The target was urease accessory protein UreD.

Target sequence: MGHHTDHTDHTDGTNGTESVAEDERFGAVTVRLDTGRGEVVVEGGAVPRVELRREGPEDDGHVPVGTRDGDRLALTVDGEEAVVDPSKGRLTRRSFAVDVRYAGGAWRLVPDSVAGSRLLRGREHVGDFVSQGDGRVLAEWREGAEPKALDAALGYALAAAFGTGAHPMWLLAADAIGDIVPG

Starting binder sequence: QSAREVRKALFYLYQNAPELYKRLDETMKKIEEYADKYGEGKDPRDVIIEGFFSLSKEDQELVIEFINFAKQ

Predicted starting complex, target first:
């Protein structure tokens, strides 16, 4: 059995991609992404293990694992079920928000720029995430925020699974504008 | 042009050219705000094209340059 066949033929010994983010607050955070199986796993010495799985085939190429049909998603934190509720996705950034409820808390990842999304814990902006779409995710924690390990694990998992920023809007823009302007 | 190419280009600008990224983001927000305000019930491509042409010529050129960059 060779490497995974999704996106990175040079990744040693896995059936997907594995990326290590060096988080400024939480150290090494491993993001495993298997687009074919519809799985994201986030783990690390300083964060809880978060798993997100998609039932059924991947959606039409916009995000690595996520889908706007929340009934097809399962999210766990250290094996305990959490509720993940993605917005339907339309023309606005807020329509691409993803909400999570777990252990009495609430989180939202919502596009804030063309490439990035902000993570809210409750109503507090705790950090910003940018995903390359292949499991590599950058997090920047807001000055003055006190992010918790769970915030990080959820942020990396959601960013990896759904991507960040206004990518679906961006794809439409690039396609539409590219068709009507001289190269 | 694949979603992957556009995503990689944006990630690159975010990491390596933050001032250019900020200018691009501000310009694209204008298109997005146009689409939010006028896009209900319309073809998304038409709304985006209208929003693009509502930009200044300088902003239009910035968007075109990024699209061409992302194709490479």
């Amino acid at each position: 059995m060779g490497h995974h066949t999704d996106h990175t033929d040079h990744t040693d010994g896995t059936n997907g991609t594995e990326s290590v983010a060096e988080d400024e607050r939480f150290g090494a955070v491993t993001v495993r992404l298997d687009t074919g199986r519809g799985e994201v796993v986030v783990e690390g010495g300083a964060v809880p293990r978060v798993e997100l799985r998609r039932e059924g085939p991947e959606d039409d190429g916009h995000v690595p694992v996520g889908t706007r049909d929340g009934d097809r998603l399962a999210l766990t934190v250290d094996g305990e079920e959490a509720v993940v509720d993605p917005s339907k996705g339309r023309l606005t950034r807020r329509s691409f928000a993803v909400d999570v409820r777990y252990a009495g808390g609430a989180w939202r990842l919502v596009p804030d720029s063309v490439a990035g999304s902000r993570l809210l814990r409750g109503r507090e902006h705790v950090g910003d995430f940018v995903s390359q779409g292949d499991g590599r995710v950058l997090a920047e924690w807001r000055e003055g925020a006190e992010p918790k390990a769970l915030d990080a694990a959820l942020g990396y998992a959601l960013a990896a699974a759904f991507g960040t920023g206004a990518h679906p809007m961006w794809l439409l823009a690039a396609d539409a504008i590219g068709d009507i302007v001289p190269g | 042009q694949s979603a992957r190419e556009v995503r990689k280009a944006l990630f690159y600008l975010y990491q390596n050219a933050p001032e250019l990224y900020k200018r691009l983001d501000e310009t694209m927000k204008k298109i997005e705000e146009y689409a939010d305000k006028y896009g209900e019930g319309k073809d998304p491509r038409d709304v985006i094209i209208e929003g693009f042409f509502s930009l200044s010529k300088e902003d239009q050129e910035l968007v075109i340059e990024f699209i061409n960059f992302a194709k490479q």

All structures and outcomes were computed rather than measured, and each shift in binding reflects how a structure prediction model rated that variant's interface.

## Trial 1: V6P

The binder change V6P left predicted binding essentially unchanged. In helix 1, V6 had rested against target W170 and L171. Proline kept only the L171 contact, and binder A3 lost its own contact with L171, suggesting that this packing was dispensable. The starting design remained the parent sequence.

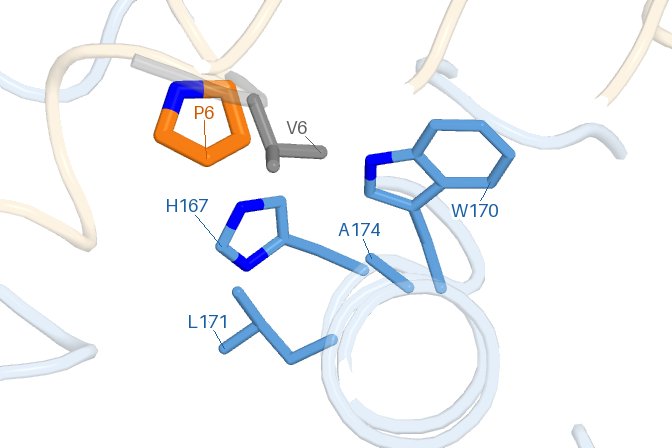
V6P beside target H167, W170, L171 and A174, with the old side chain gray, the new one orange and target residues blue. Each close-up shows one of several predicted models, with close polar atoms joined by dashes; the discussion ignores those that don't recur across predictions.

## Trial 2: L10W, Q15Y, F53Y, I64L

Together, L10W, Q15Y, F53Y and I64L made no appreciable difference to predicted binding. Binder W10, Y53 and L64 met the same hydrophobic target residues as their predecessors: V114, I180 and V181, respectively. Y15 only grazed target L138, and binder Y14 lost its hydrogen bond to target E140. None of the changes was kept.

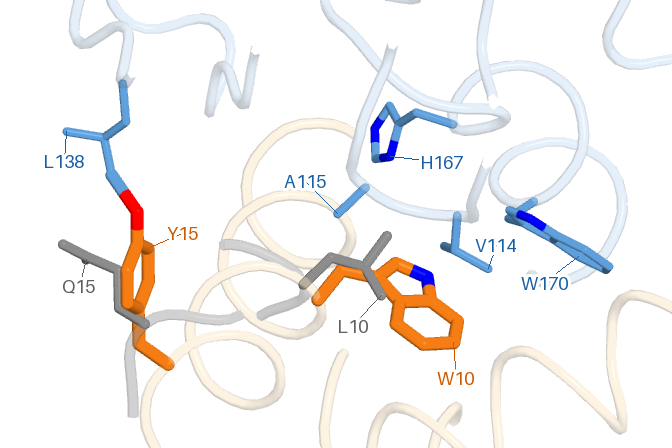
L10W and Q15Y with target V114, L138 and W170.

## Trial 3: R7E, L24F, E32D, A70V

Predicted binding was stronger with R7E, L24F, E32D and A70V. In helix 1, E7 exchanged arginine's hydrogen bond to the target H62 backbone for one to target H167. In helix 2, the shorter D32 gave up a salt bridge with target R93 but bonded to its backbone and contacted target T92. F24 lost leucine's packing against target W170, and V70 had no steady partner. The new hydrogen bonds may explain the gain, although no change was tested alone. All four entered the parent sequence.

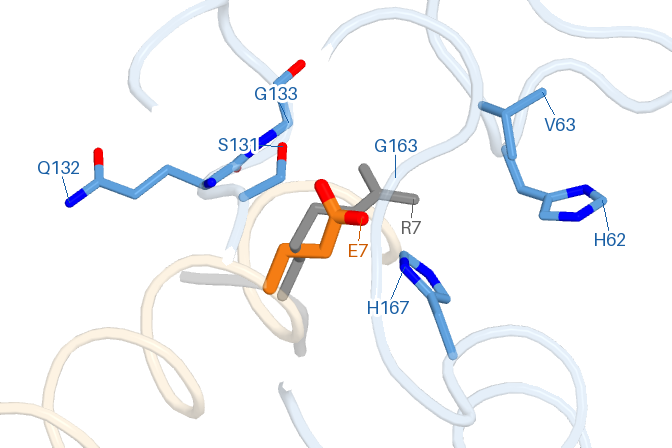
R7E with target H62, Q132 and H167.

## Trial 4: R4L, D25E, K29I

R4L, D25E and K29I were predicted to weaken binding sharply. D25, in helix 2, had formed a salt bridge with target R93 and a hydrogen bond to the target V114 backbone; E25 made neither. Binder positions 4 and 29 had little target contact before or after, making D25E the likeliest cause. The parent sequence was retained.

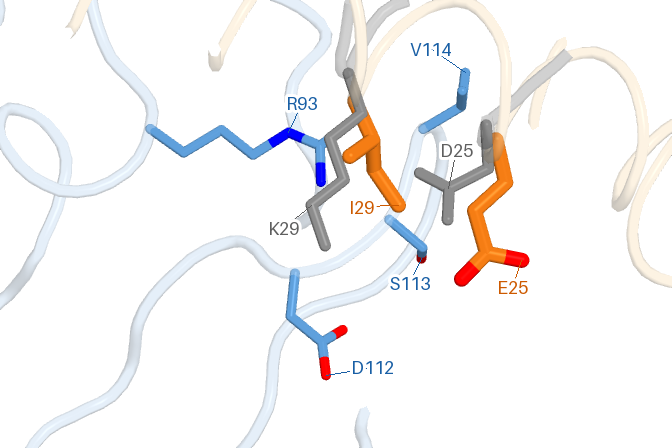
D25E and K29I with target R93, S113 and V114.

## Trial 5: F11K, D36R, V63M, K71N

With F11K, D36R, V63M and K71N, predicted binding was much weaker. The F11 ring in helix 1 had lain against target V130, S131, Q132, R136 and L138, whereas lysine only brushed Q132. D36R removed a salt bridge by giving the binder the same charge as target R94. Both losses probably mattered more than the two peripheral changes in helix 4. The set was discarded.

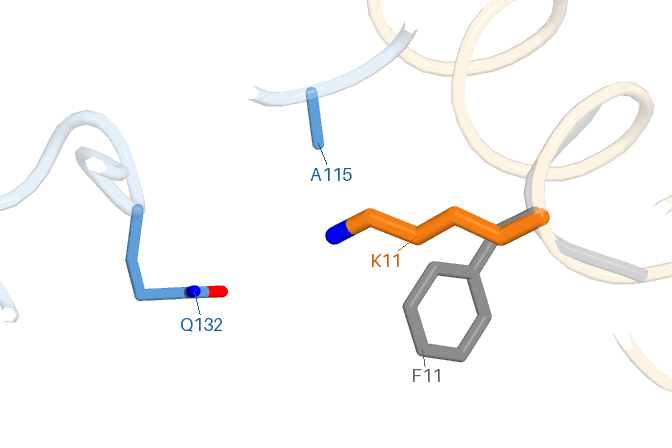
F11K with target A115 and Q132, the old binder overlaid on the new pose.

## Trial 6: A3Y, Y14Q, D25V

The combination of A3Y, Y14Q and D25V was predicted to impair binding severely and was dropped. The binder could not be placed reliably, so its new contacts were unknown. Previously, A3 had touched target H62 and L171, and Y14 had hydrogen-bonded to target E140. Valine cannot supply the polar bonds of D25, which was one plausible contributor.

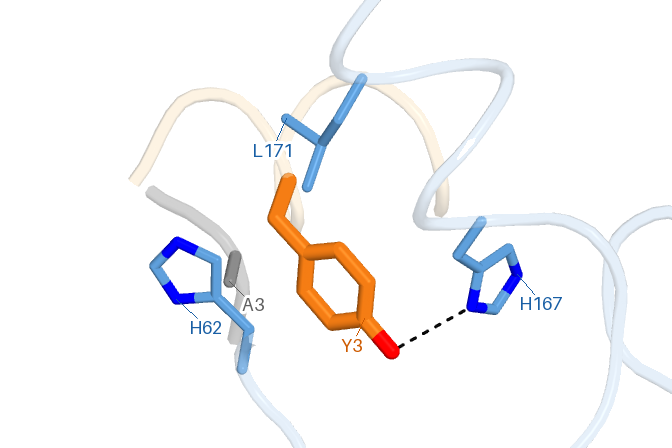
A3Y with target H62, H167 and L171.

## Trial 7: F11Q, F24V, K29D

F11Q, F24V and K29D gave weaker predicted binding and were not kept. Q11 held none of the ring's contacts, and binder Y21 lost its hydrogen bonds to target S113 and A115. New packing of V24 on target W170 and a salt bridge from D29 to target R93 apparently did not compensate. As in trial 5, a polar side chain seemed a poor substitute for F11.

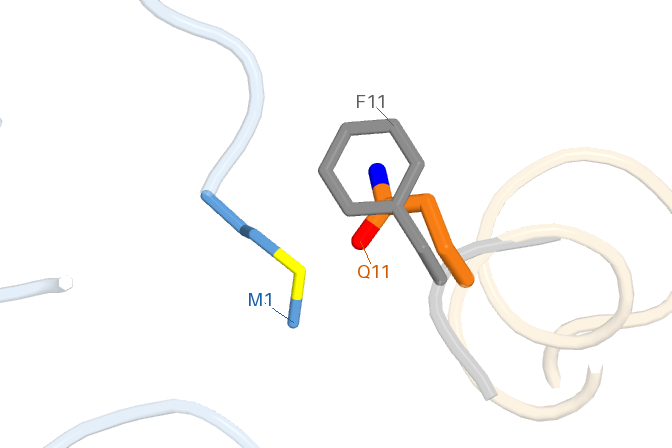
F11Q with target M1, the old binder overlaid on the new pose.

## Trial 8: D25E

On its own, D25E was predicted to weaken binding greatly. Glutamate still touched target S113 but lost the salt bridge to target R93 and the hydrogen bond to the target V114 backbone. Because the charge was preserved, the extra methylene probably pushed the carboxylate out of position. This change could account for the loss in trial 4, and D25 was retained.

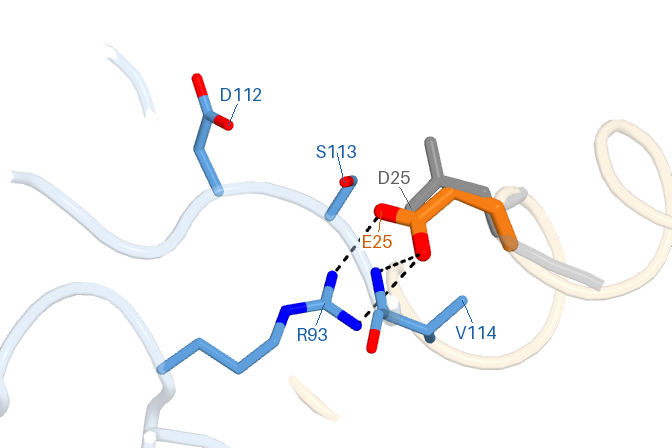
D25E with target R93, D112, S113 and V114.

## Trial 9: Y14K, K29D, D36Y

Predicted binding was weaker after Y14K, K29D and D36Y. K14 stayed against target V130 but did not replace tyrosine's bond to target E140, despite its complementary charge. Y36 touched target R94 without the former salt bridge. D29 again paired with target R93, apparently too little to offset these losses, and the parent sequence stood.

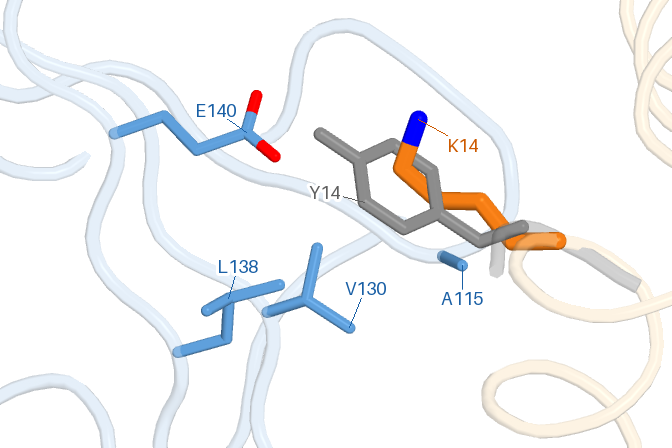
Y14K with target V130, L138 and E140.

## Trial 10: L10F

The single change L10F was predicted to improve binding and was carried forward. Leucine had contacted target V114, while phenylalanine reached from helix 1 to both V114 and target W170. Nearby, binder E7 gained a hydrogen bond to the target T164 backbone. The ring probably filled this hydrophobic space better. Size alone seemed insufficient, since tryptophan had missed W170 in trial 2, albeit among other changes.

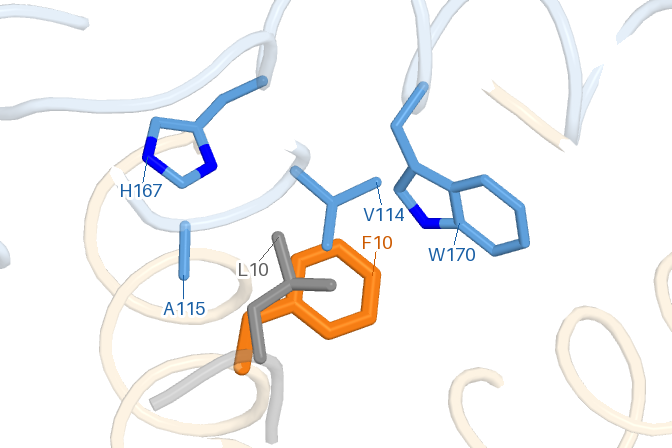
L10F with target V114, A115, H167 and W170.

## Trial 11: E7D, D36Q, F52D, F53L

E7D, D36Q, F52D and F53L were predicted to impair binding. The shorter D7 lost hydrogen bonds to target S131, T164 and H167, and neutral Q36 lost the salt bridge to target R94. In helix 3, D52 set a charge against hydrophobic target I177, while L53 no longer reached target I180. Any of these could have contributed, and none was adopted.

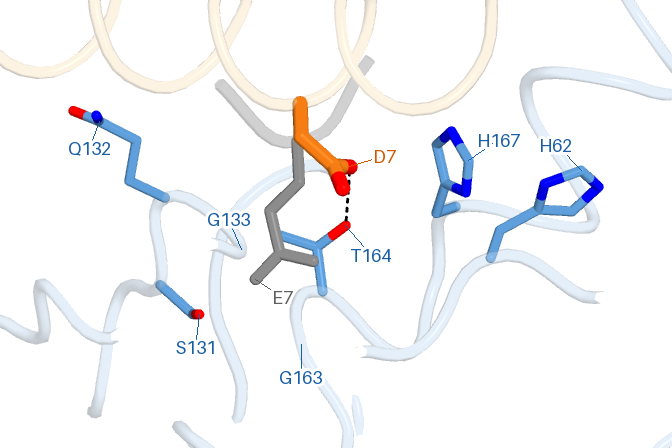
E7D with target S131, T164 and H167.

## Trial 12: R4N, E7Q, M28F, V70A

The variant carrying R4N, E7Q, M28F and V70A had weaker predicted binding and was set aside. Q7 remained against target H167 without glutamate's hydrogen bonds, N4 lost arginine's glancing contacts, and A70 lost valine's packing on target W170. F28 added contacts with target M169 and A173, but any benefit appeared to be outweighed.

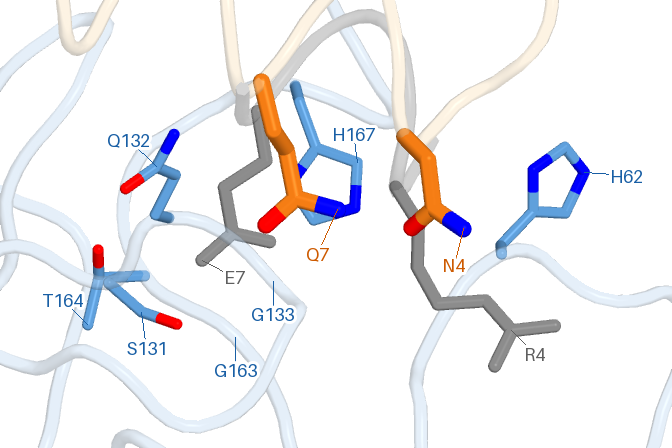
E7Q and R4N with target S131, G133, T164 and H167.

## Trial 13: A3P, R4E, E7Q, F10L

A3P, R4E, E7Q and F10L were predicted to weaken binding. Q7 again lacked glutamate's hydrogen bonds, and L10 gave up target W170, reversing the favorable change of trial 10. P3 added a contact with target L171, while E4 had no steady partner. The parent sequence stayed as it was.

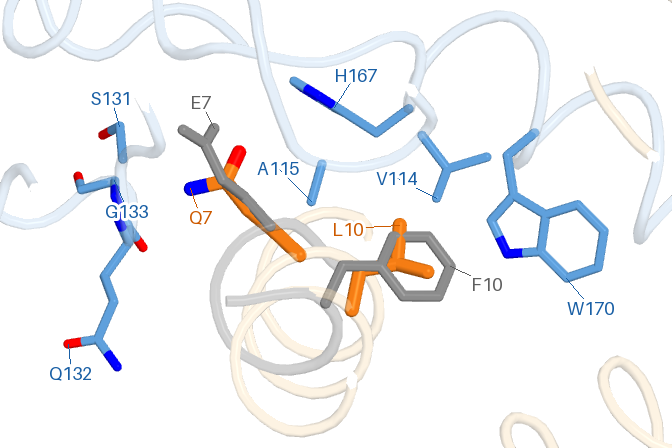
E7Q and F10L with target V114, Q132, H167 and W170.

## Trial 14: V6P, D36E, I49T

V6P, D36E and I49T were predicted to strengthen binding, and all joined the parent sequence. The longer E36 kept the salt bridge to target R94 and added a hydrogen bond to target T92. P6 lay against target H167 and W170, while binder A3 and R4 gained hydrogen bonds to target H167 and G133, respectively. T49 kept target I180 but lost A176. V6P alone had been neutral in an earlier background, so the gain may have come from E36, a resettled start of helix 1, or both.

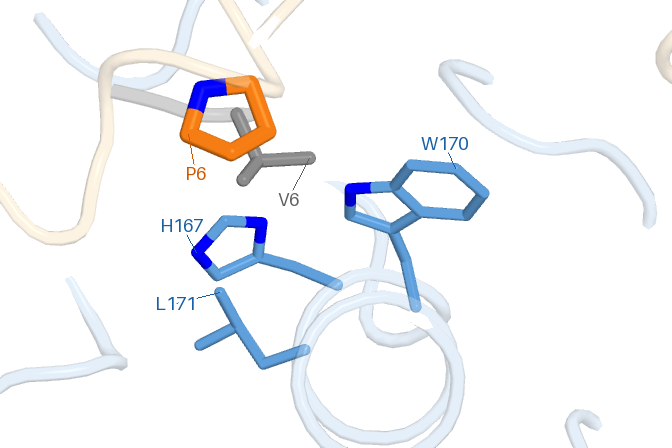
V6P with target H167, W170 and L171.

## Trial 15: R4L, Y21E, D32S

Predicted binding was far weaker with R4L, Y21E and D32S. L4 lost arginine's hydrogen bonds to the target backbone at V63 and G133. In helix 2, E21 only skimmed target S113, V114 and A115, where tyrosine had both packed and hydrogen-bonded, and S32 lost the bond to the target R93 backbone. These effects could not be separated, and the changes were rejected.

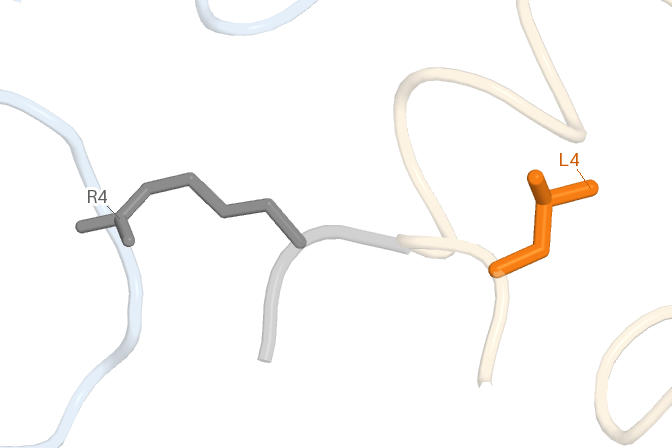
R4L with the old binder overlaid on the new pose and no target residue near enough to draw.

## What the predictions favored

The best design came from trial 14 and had much stronger predicted binding than the start. It carried V6P, R7E, L10F, L24F, E32D, D36E, I49T and A70V.

Final binder sequence: QSAREPEKAFFYLYQNAPELYKRFDETMKKIDEYAEKYGEGKDPRDVITEGFFSLSKEDQELVIEFINFVKQ

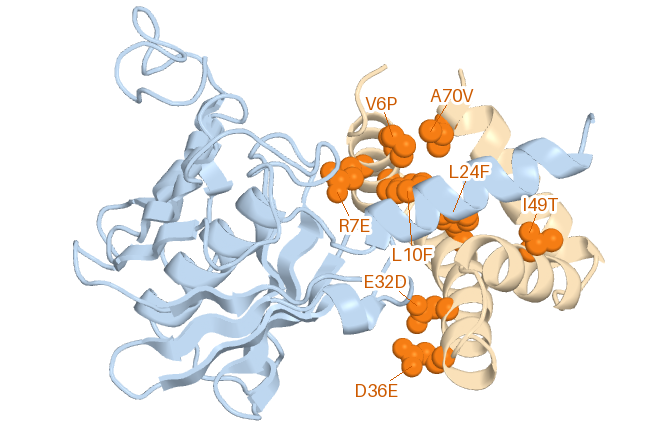
The final complex, with the target pale blue, the binder pale orange and side chains that differ from the start as orange spheres.

The predictions favored acidic binder side chains of particular lengths. The clearest case was aspartate at 25, linking target R93 and the V114 backbone. Evidence from combined changes supported glutamate at 7, facing target T164 and H167, and aspartate at 32 with glutamate at 36, along target T92 to R94.

Aromatic binder residues carried much of the packing: F10 against target V114 and W170, F11 across target V130 and L138, Y14 beside target E140, and Y21 along target S113 to A115. Of these, only F10 was tested in isolation. Binder R4 bonded to the target backbone, while I48, F52, F53, I64 and I67 covered the hydrophobic target helix from L172 to V181.

The predictions argued against lengthening D25 and, less directly, against shortening or neutralizing E7, removing the acid at 36, or replacing the interface aromatics with charged or amide side chains.